# Mutations in an antibody Fv designed against a VbhA domain protein

The starting design was an antibody Fv modelled against a largely helical surface of an antitoxin VbhA domain-containing protein from Actinomycetes. All structures and binding effects described here were predicted, and none was measured.

Target sequence: MDTFDIEQRWPDLFEGLEPSQREIVLDTLALGWHEGNEPTRRVVKNLTDYMRGEISADEYLARAIPLPANA

Starting design: VH: EVQLVESGAEVKKPGSSVKVSCKASGDGFSNYRYSWVRQAPGQGLEWMGGIKPIYGTTNYAQKFQGRVTITADESTSTAYMELSSLRSEDTAVYYCAREDPIEIKGVWFLPTIKVWGQGTTVTVSS VL: QSALTQPASVSGSLGQSVTISCTGSSSDVGRLYDISWYQQHPGKAPNLMIYDTLRLSGVSNRFSGSKSGNTASLTISGLQAEDEADYYCSSYGSGLIYVFGGGTKLTVL

Modelled complex:
């Protein structure tokens, strides 16, 4: 938690979010992901794109499924 | 797994105040947002306000601004809602609720109200 | 402050389908969160059924959500007696203000 600074790591992903939207995204990442595992840039981007309304719930869901390593 | 247990029913006189408690049984109390939602007999749900205990930040519906105070005690994992200057139309069931991130097919979405207390009946009568 | 408008009541016969609408202002329906749908039986707390357009785990596939413009819709197909309940939509508006629609009483004939 103390070293967890997603927005500092990827400030571009939070562009265009209102302060309340930013808070919700960060809360979701802190609560919804595995303890001790940091979210990837891909996960954060997917979530912030959804928050901005740029992708649908179906597209968010589809993008969250990991691609096979040898796909 | 998480349960929200609210305090017992209350009978109050007009002009008085009521304070309802909501104890959360699970871990991580301070990191969730808790809401208070009321429902008058035969009426719809009204969101009153919410709190994020770790920051102490509150948000209130405009209708209740100035009459509602929502607080939290991290040491007892308990949220509180106090409504002042009670009127007969404040007779309702008062629900405490927790916002959880939503999991669908193994994927986490943004939080919304999901876990509800059993409700506390508050009756305001002369 | 945002408002979500639902019809006060809808009805349908066993086995039929009904659709409940939820209409908000342009900025509230799609800006922060999408609409959620709750079912409430008499004397019980509401139960979250649909998040955005997606069913929660354990919710019958007879329930489906959709949205277009400023309107979200809950469709219940193959109506059963147990579906008789009140249904609420909800959304987060700006400033972390949560809003419920006025509710819709579903009567199964």
């Amino acid at each position: 938690m103390d070293t967890f600074d997603i927005e500092q790591r990827w400030p571009d992903l939070f562009e265009g979010l209102e302060p309340s939207q930013r808070e919700i995204v960060l809360d979701t990442l802190a609560l919804g992901w595995h303890e001790g595992n940091e979210p990837t840039r891909r996960v954060v981007k997917n979530l912030t794109d959804y928050m901005r309304g740029e992708i649908s719930a179906d597209e968010y869901l589809a993008r969250a499924i990991p691609l096979p390593a040898n796909a | 797994e998480v349960q929200l247990v609210e305090s017992g029913a209350e009978v109050k006189k007009p002009g008085s105040s009521v304070k309802v408690s909501c104890k959360a049984s699970g871990d991580g109390f301070s990191n969730y947002r808790y809401s208070w939602v009321r429902q008058a007999p035969g009426q719809g749900l009204e969101w009153m306000g919410g709190i994020k205990p770790i920051y102490g930040t509150t948000n209130y519906a405009q209708k209740f601004q100035g009459r509602v105070t929502i607080t939290a005690d991290e040491s007892t994992s308990t949220a509180y809602m106090e409504l002042s200057s009670l009127r007969s139309e404040d007779t309702a069931v008062y629900y405490c609720a927790r916002e959880d991130p939503i999991e669908i097919k193994g994927v986490w979405f943004l939080p919304t109200i999901k876990v509800w207390g059993q409700g506390t009946t508050v009756t305001v009568s002369s | 402050q945002s408002a979500l408008t639902q019809p006060a009541s809808v009805s349908g016969s066993l086995g039929q389908s009904v659709t409940i609408s939820c209409t908000g202002s342009s900025s509230d329906v799609g800006r922060l969160y999408d609409i959620s749908w709750y079912q409430q039986h008499p004397g019980k707390a509401p139960n979250l059924m649909i998040y955005d357009t997606l069913r929660l785990s354990g919710v019958s596939n007879r329930f489906s959500g959709s949205k277009s413009g400023n309107t979200a819709s809950l469709t219940i197909s193959g109506l059963q007696a147990e579906d008789e309940a009140d249904y609420y939509c909800s959304s987060y508006g700006s400033g972390l203000i949560y809003v419920f629609g006025g509710g819709t009483k579903l009567t199964v004939l």

Binder residues are marked HC (heavy chain) or LC (light chain), and unmarked residues belong to the target. Numbering is sequential along each chain.

CDR-H3 supplied much of the starting interface. HC V107 and HC F109 lay against Y60 and L61, HC W108 made a backbone hydrogen bond with Y60, and HC L110 sat among I24, L47, Y50 and M51. LC D52 hydrogen-bonded to Y50, while salt bridges joined HC K52 to D27 and LC R31 to E18. In each round, a script mutated the best design so far, called the incumbent.

## Round 1: HC L110S

HC L110S performed about as well as the starting design in silico and was not adopted. Serine gave up the leucine's contacts with I24, L47, Y50 and M51 but formed a hydrogen bond to T28. That bond, with new packing elsewhere, may have offset the lost hydrophobic surface.

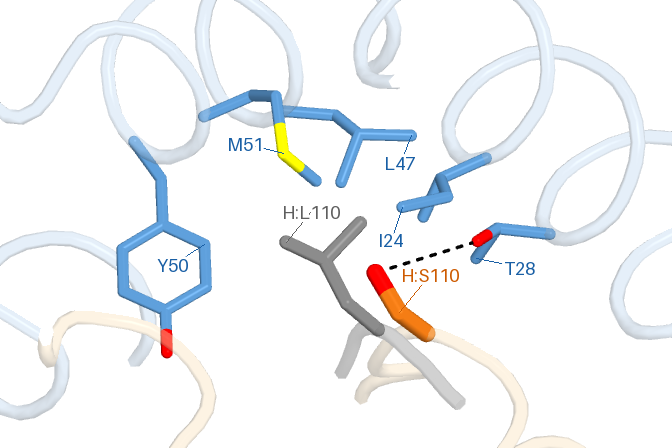
HC L110S, with the old side chain in gray, the new one in orange and target I24, T28, L47, Y50 and M51 in blue. The close-ups each come from a single predicted structure, whose polar contacts are dashed; only those that persist from model to model count as bonds in the text.

## Round 2: HC K105E

HC K105E outperformed the starting design in silico and became the incumbent. Lysine and glutamate both rested against L61 from CDR-H3, and LC Y92 gained a contact with I24. No new salt bridge appeared, so the contacts did not clearly explain the benefit of reversing the charge.

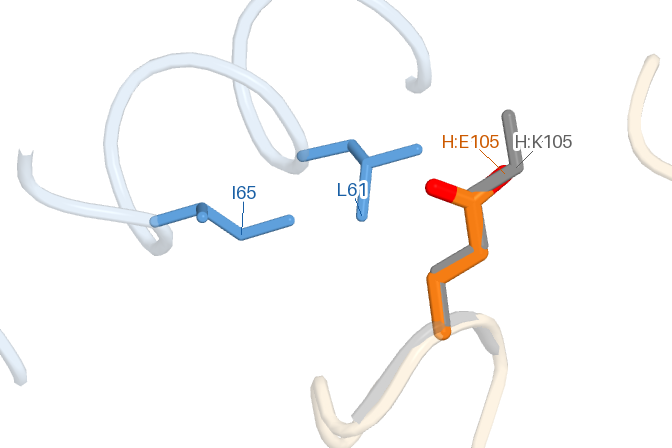
HC K105E with target L61 and I65.

## Round 3: HC R33Y

With HC R33Y, the design underperformed the incumbent in silico. Neither side chain at this CDR-H1 position engaged the target consistently. Elsewhere, LC Y33 gained a backbone hydrogen bond with Y50 and LC L32 lost contact with Q21, leaving the cause uncertain.

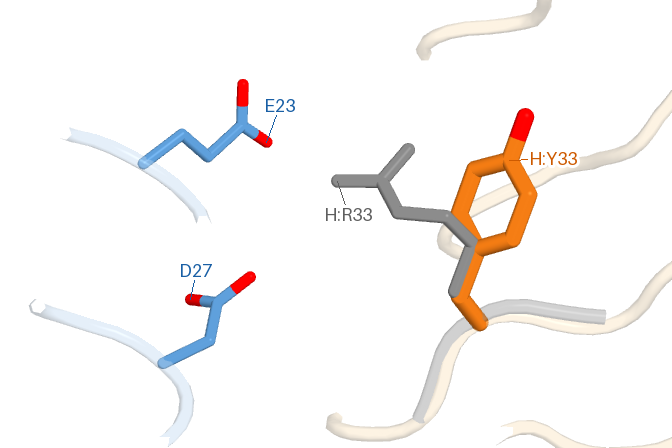
HC R33Y with target E23 and D27.

## Round 4: HC V107W

HC V107W underperformed in silico by a wide margin. The CDR-H3 valine had fitted against Y60, L61 and A64. Tryptophan reached V43 and hydrogen-bonded to the A64 backbone but left Y60 and L61, suggesting that the indole was too large for the valine's site.

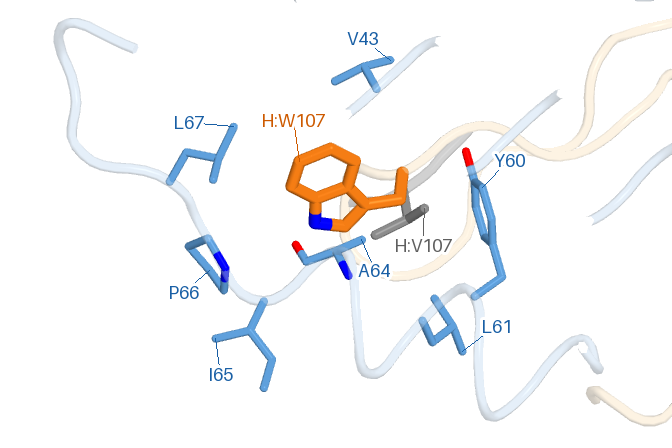
HC V107W with target residues including V43, Y60, L61 and A64.

## Round 5: HC V107F and LC S94N

Together, HC V107F and LC S94N greatly underperformed in silico. Phenylalanine kept L61 and A64 and extended to I65 and P66, but lost Y60, as tryptophan had. In CDR-L3, the serine's hydrogen bond to E18 gave way to glancing contacts with E18 and S20. The result was consistent with a size limit at HC position 107, although either mutation could have contributed.

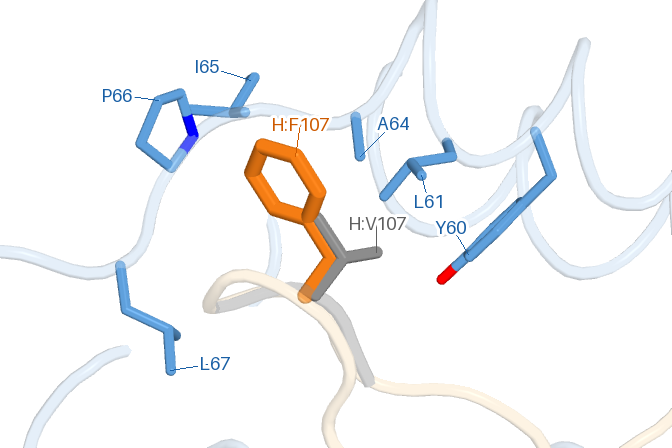
HC V107F with target Y60, L61 and A64 to L67.

## Round 6: LC Y92N

LC Y92N left performance in silico essentially unchanged, and the incumbent stayed. Removing this CDR-L3 ring cost a contact with I24, while new hydrogen bonds linked LC Y33 to Q21 and Y50, and LC S94 to S20. The ring may have contributed little, or these bonds may have compensated.

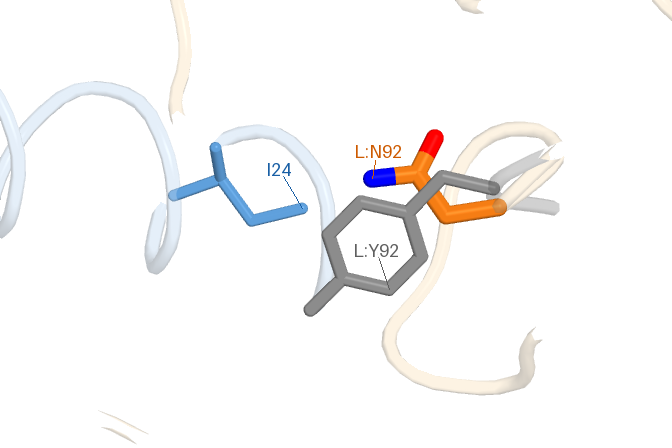
LC Y92N with target I24.

## Round 7: LC D52I

The LC D52I variant underperformed heavily in silico. The CDR-L2 aspartate had hydrogen-bonded to Y50 and touched A57. Isoleucine, whose side chain cannot accept a hydrogen bond, lay against Y50, Y60 and L61, and both HC F109 and LC L54 lost A57. The polar contact probably helped position the neighbouring loops.

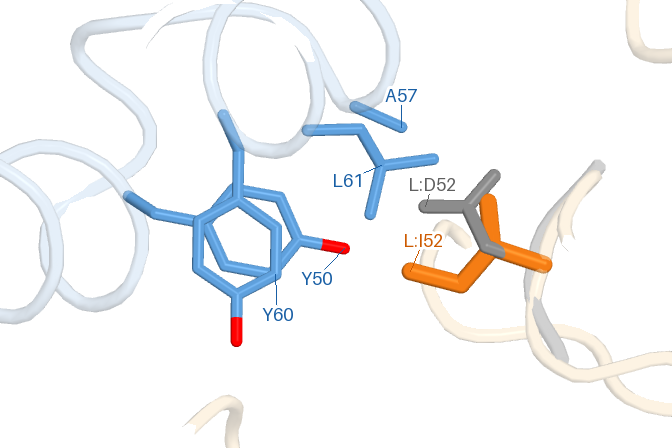
LC D52I with target Y50, A57, Y60 and L61, the old binder superimposed on the new pose.

## Round 8: HC Y55K and HC E99H

Combining HC Y55K with HC E99H outperformed the incumbent in silico, and both were carried forward. The CDR-H2 tyrosine had only grazed E23, whereas lysine formed a salt bridge with it. HC position 99, in CDR-H3, had no stable target contact before or after, and LC Y33 gained a backbone hydrogen bond with Y50. Charge pairing was a plausible contributor, but neither mutation was tested alone.

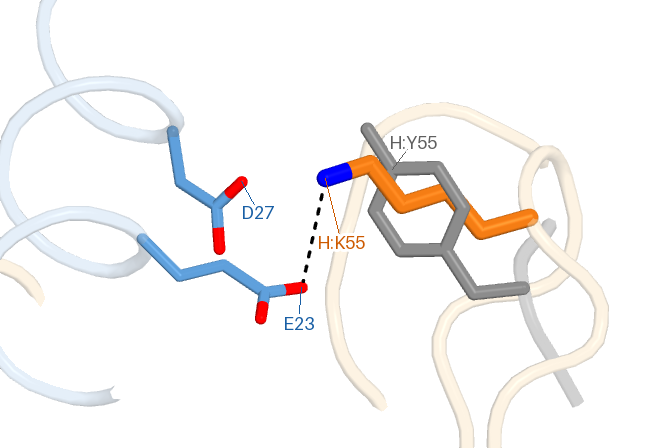
HC Y55K with target E23 and D27.

## Round 9: HC N31R and LC Y33F

HC N31R with LC Y33F roughly matched the incumbent in silico and was not kept. In CDR-H1, arginine lay against H34, where asparagine had merely brushed L31. In CDR-L1, phenylalanine lost the backbone hydrogen bond with Y50 but contacted Y50, M51 and G53. The mutations could each have been neutral, or their effects could have cancelled.

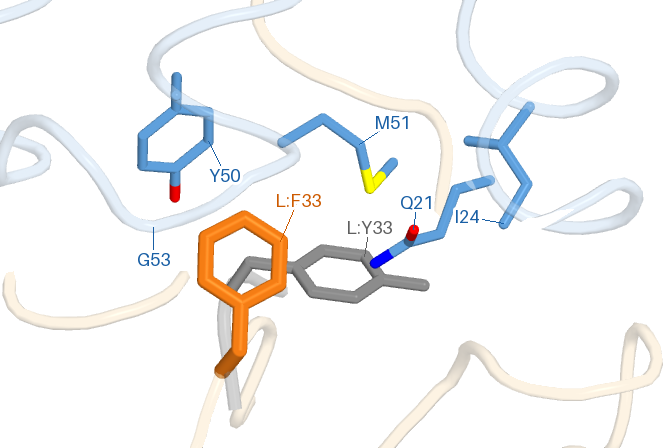
LC Y33F with target Q21, I24, Y50, M51 and G53.

## Round 10: LC Y33F

On its own, LC Y33F greatly underperformed in silico. The binder shifted on the target, and the ring left Y50 and M51 for Y60. Tyrosine, which differs only by a hydroxyl, therefore seemed to help hold the pose, and HC N31R had apparently compensated for its absence in round 9.

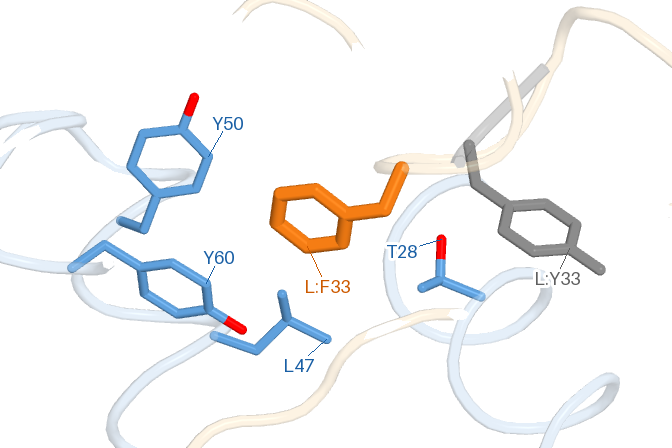
LC Y33F with target T28, L47, Y50 and Y60, the old binder superimposed on the new pose.

## Round 11: HC Y32W and HC R33N

The CDR-H1 pair HC Y32W and HC R33N underperformed sharply in silico. Tryptophan lost the tyrosine's contact with L31. In this incumbent HC R33 formed salt bridges with E23 and D27, whereas the shorter, neutral asparagine scarcely reached D27. Either loss may have mattered, and a new salt bridge from HC K52 to E23 did not rescue the design.

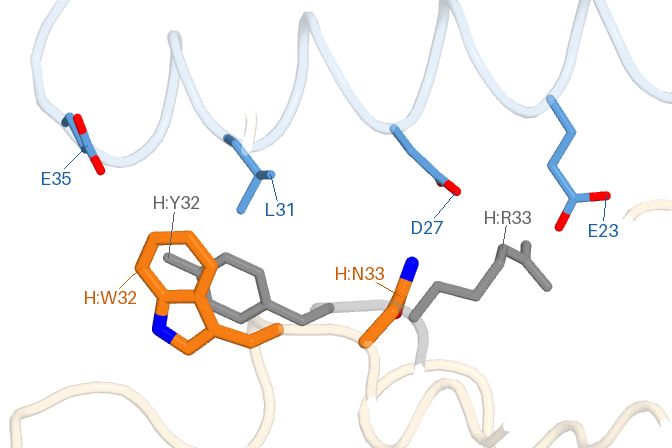
HC Y32W and HC R33N with target E23, D27, L31 and E35.

## Round 12: LC L96S

LC L96S underperformed the incumbent in silico. The CDR-L3 leucine had covered S20, E23 and I24, whereas serine made only a hydrogen bond to E23. HC R33 also lost its salt bridge with D27. A small polar group appeared to be a poor substitute for packing along this helix.

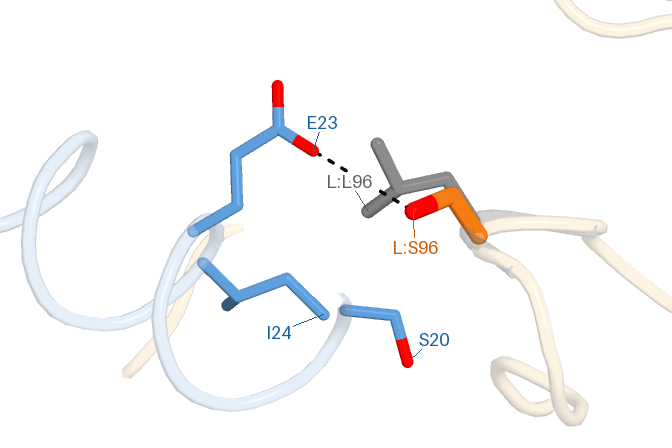
LC L96S with target S20, E23 and I24.

## Round 13: LC Y51I

The framework mutation LC Y51I underperformed in silico. Tyrosine had made only marginal contact with Y50, and isoleucine made no consistent contact. Despite gains elsewhere, HC K55 lost its salt bridge with E23, HC E105 left L61 and HC L110 left L47. The tyrosine may therefore have supported the interface indirectly.

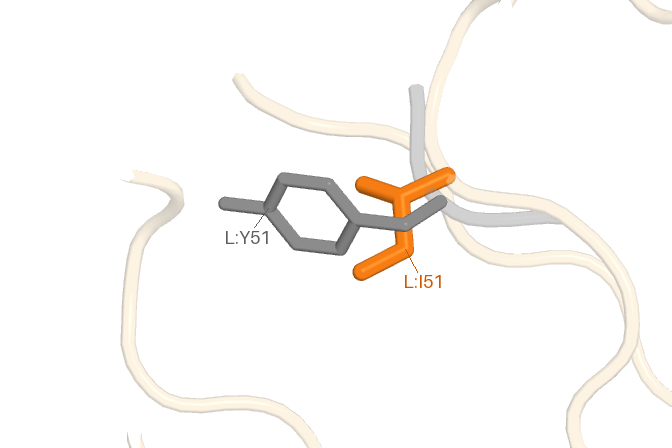
LC Y51I, the old binder superimposed on the new pose, with no target residue near enough to draw.

## Round 14: HC I102P

With HC I102P, the design outperformed the incumbent in silico and replaced it. Neither residue held a steady contact with the target, but HC N31 gained packing against H34, and LC Y33 against Y50. Proline restricts backbone rotation and may have favored a suitable CDR-H3 shape, although the contacts could not establish this.

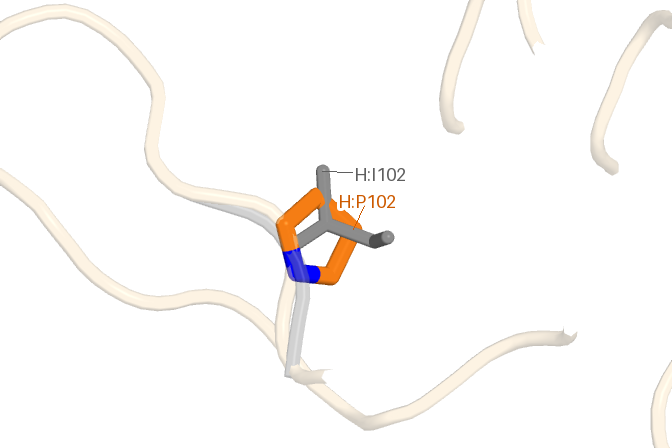
HC I102P, with no target residue near enough to draw.

## Round 15: LC G95R

LC G95R underperformed severely in silico. The CDR-L3 glycine had lightly touched S20, and the arginine variant could not be placed reliably on the target. Crowding, or the loss of a backbone shape available to glycine, was a possible cause.

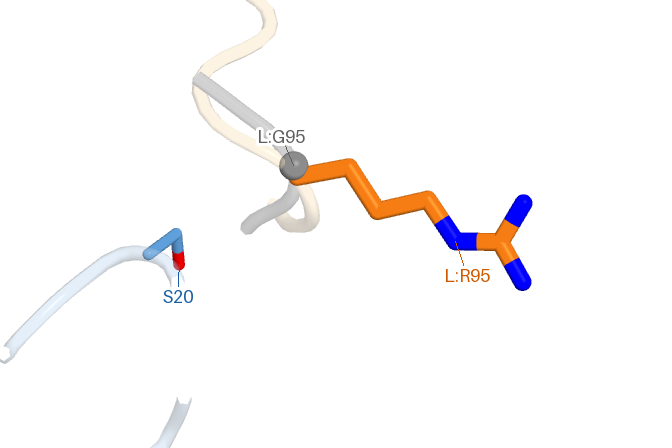
LC G95R with target S20, the variant superimposed on the earlier design's pose.

## Round 16: HC P111N and LC L96Y

The variant carrying HC P111N and LC L96Y underperformed in silico by a large margin. Both original residues had contacted I24, the leucine also covering S20 and E23, and no dependable pose emerged after their replacement. Disrupted packing around I24 was plausible, but the two effects could not be separated.

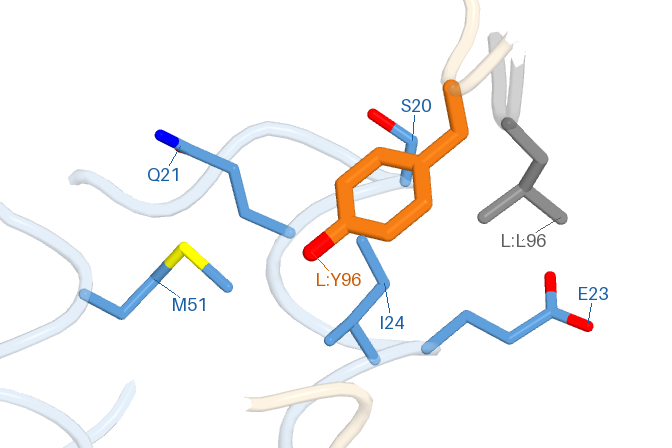
LC L96Y with target S20, Q21, E23, I24 and M51, the variant superimposed on the earlier design's pose.

## Round 17: HC W108M and LC L54W

HC W108M with LC L54W greatly underperformed in silico. Methionine retained L31, G32 and the backbone hydrogen bond with Y60 but lost E35. The new CDR-L2 tryptophan contacted A57 and L61, as leucine had. Elsewhere, HC N31 left H34, HC L110 left L47 and LC Y51 left Y50, suggesting a wider loosening that could not be assigned to either mutation.

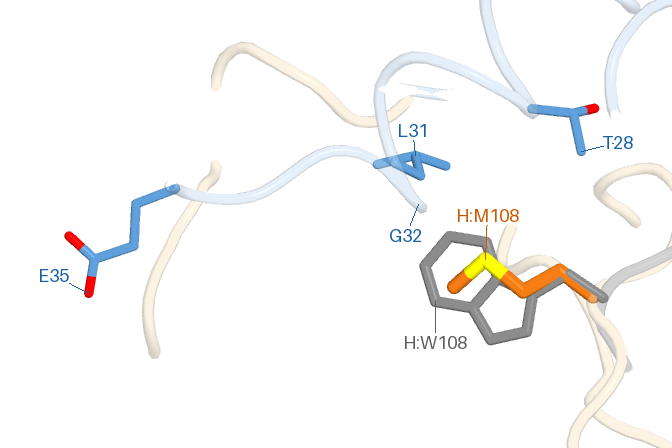
HC W108M with target T28, L31, G32 and E35.

## Round 18: LC Y33F

Introduced into the incumbent containing HC P102, LC Y33F underperformed heavily in silico. Tyrosine had hydrogen-bonded to Q21, made a backbone hydrogen bond with Y50 and rested against Y50 and M51. With phenylalanine the binder's placement became uncertain, consistent with the hydroxyl helping to set the pose in designs lacking HC N31R.

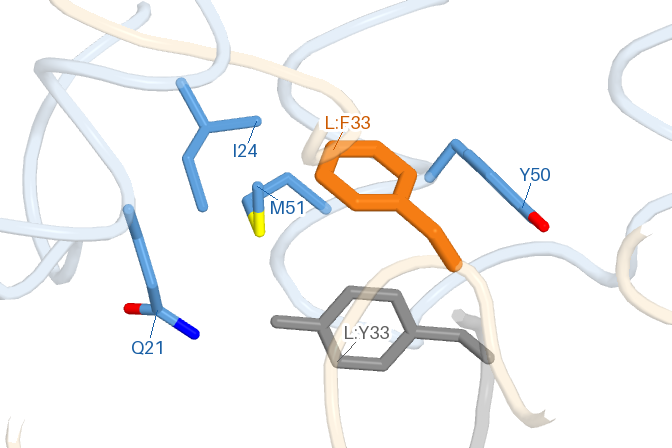
LC Y33F with target Q21, I24, Y50 and M51, the variant superimposed on the earlier design's pose.

## The final design

The best design came from round 14 and carried HC Y55K, HC E99H, HC I102P and HC K105E, with the light chain unchanged. It far outperformed the starting design in silico, and its interface was predicted with confidence.

Final design: VH: EVQLVESGAEVKKPGSSVKVSCKASGDGFSNYRYSWVRQAPGQGLEWMGGIKPIKGTTNYAQKFQGRVTITADESTSTAYMELSSLRSEDTAVYYCARHDPPEIEGVWFLPTIKVWGQGTTVTVSS VL: QSALTQPASVSGSLGQSVTISCTGSSSDVGRLYDISWYQQHPGKAPNLMIYDTLRLSGVSNRFSGSKSGNTASLTISGLQAEDEADYYCSSYGSGLIYVFGGGTKLTVL

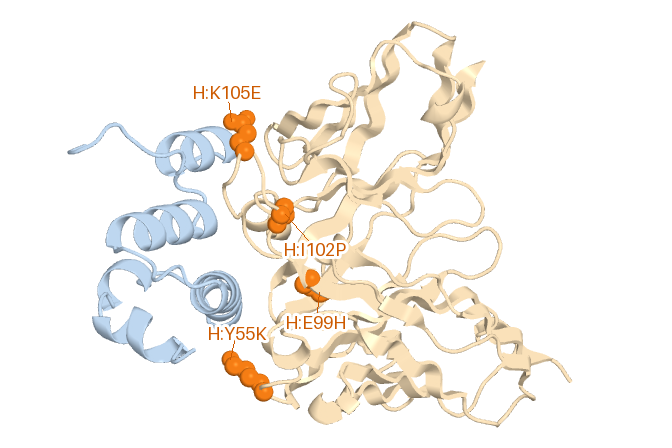
The final complex, with the target in pale blue, the binder in pale orange and side chains that differ from the start as orange spheres.

## What this target wants from a binder

The predictions favored a hydrophobic CDR-H3 spread across the target helices: a compact valine at HC 107 against Y60, L61 and A64, HC W108 over L31, G32 and E35, and HC F109 against Y50, A57, Y60 and L61. HC W108 was changed only in a pair and HC F109 never, so their roles rested mainly on contacts. HC L110 tolerated serine despite its extensive packing.

At the acidic E23 and D27, the predictions favored basic partners, with HC R33 and HC K52 forming the final salt bridges. HC K55 arrived in a successful pair, although its bridge was not among the final contacts. In the light chain, the preferred residues were LC D52 and LC Y33, hydrogen-bonding around Y50 and Q21, the aliphatic LC L96 over I24, and the aromatic LC Y51. HC P102 and HC E105 each helped without making a new contact of their own.

The predictions argued against aromatic bulk at HC 107, arginine at LC 95, a hydrophobic replacement for LC D52, replacing HC R33, and removing the LC Y33 hydroxyl alone. Modelled binding improved when the hydrophobic core was preserved and the charge and loop residues around it changed.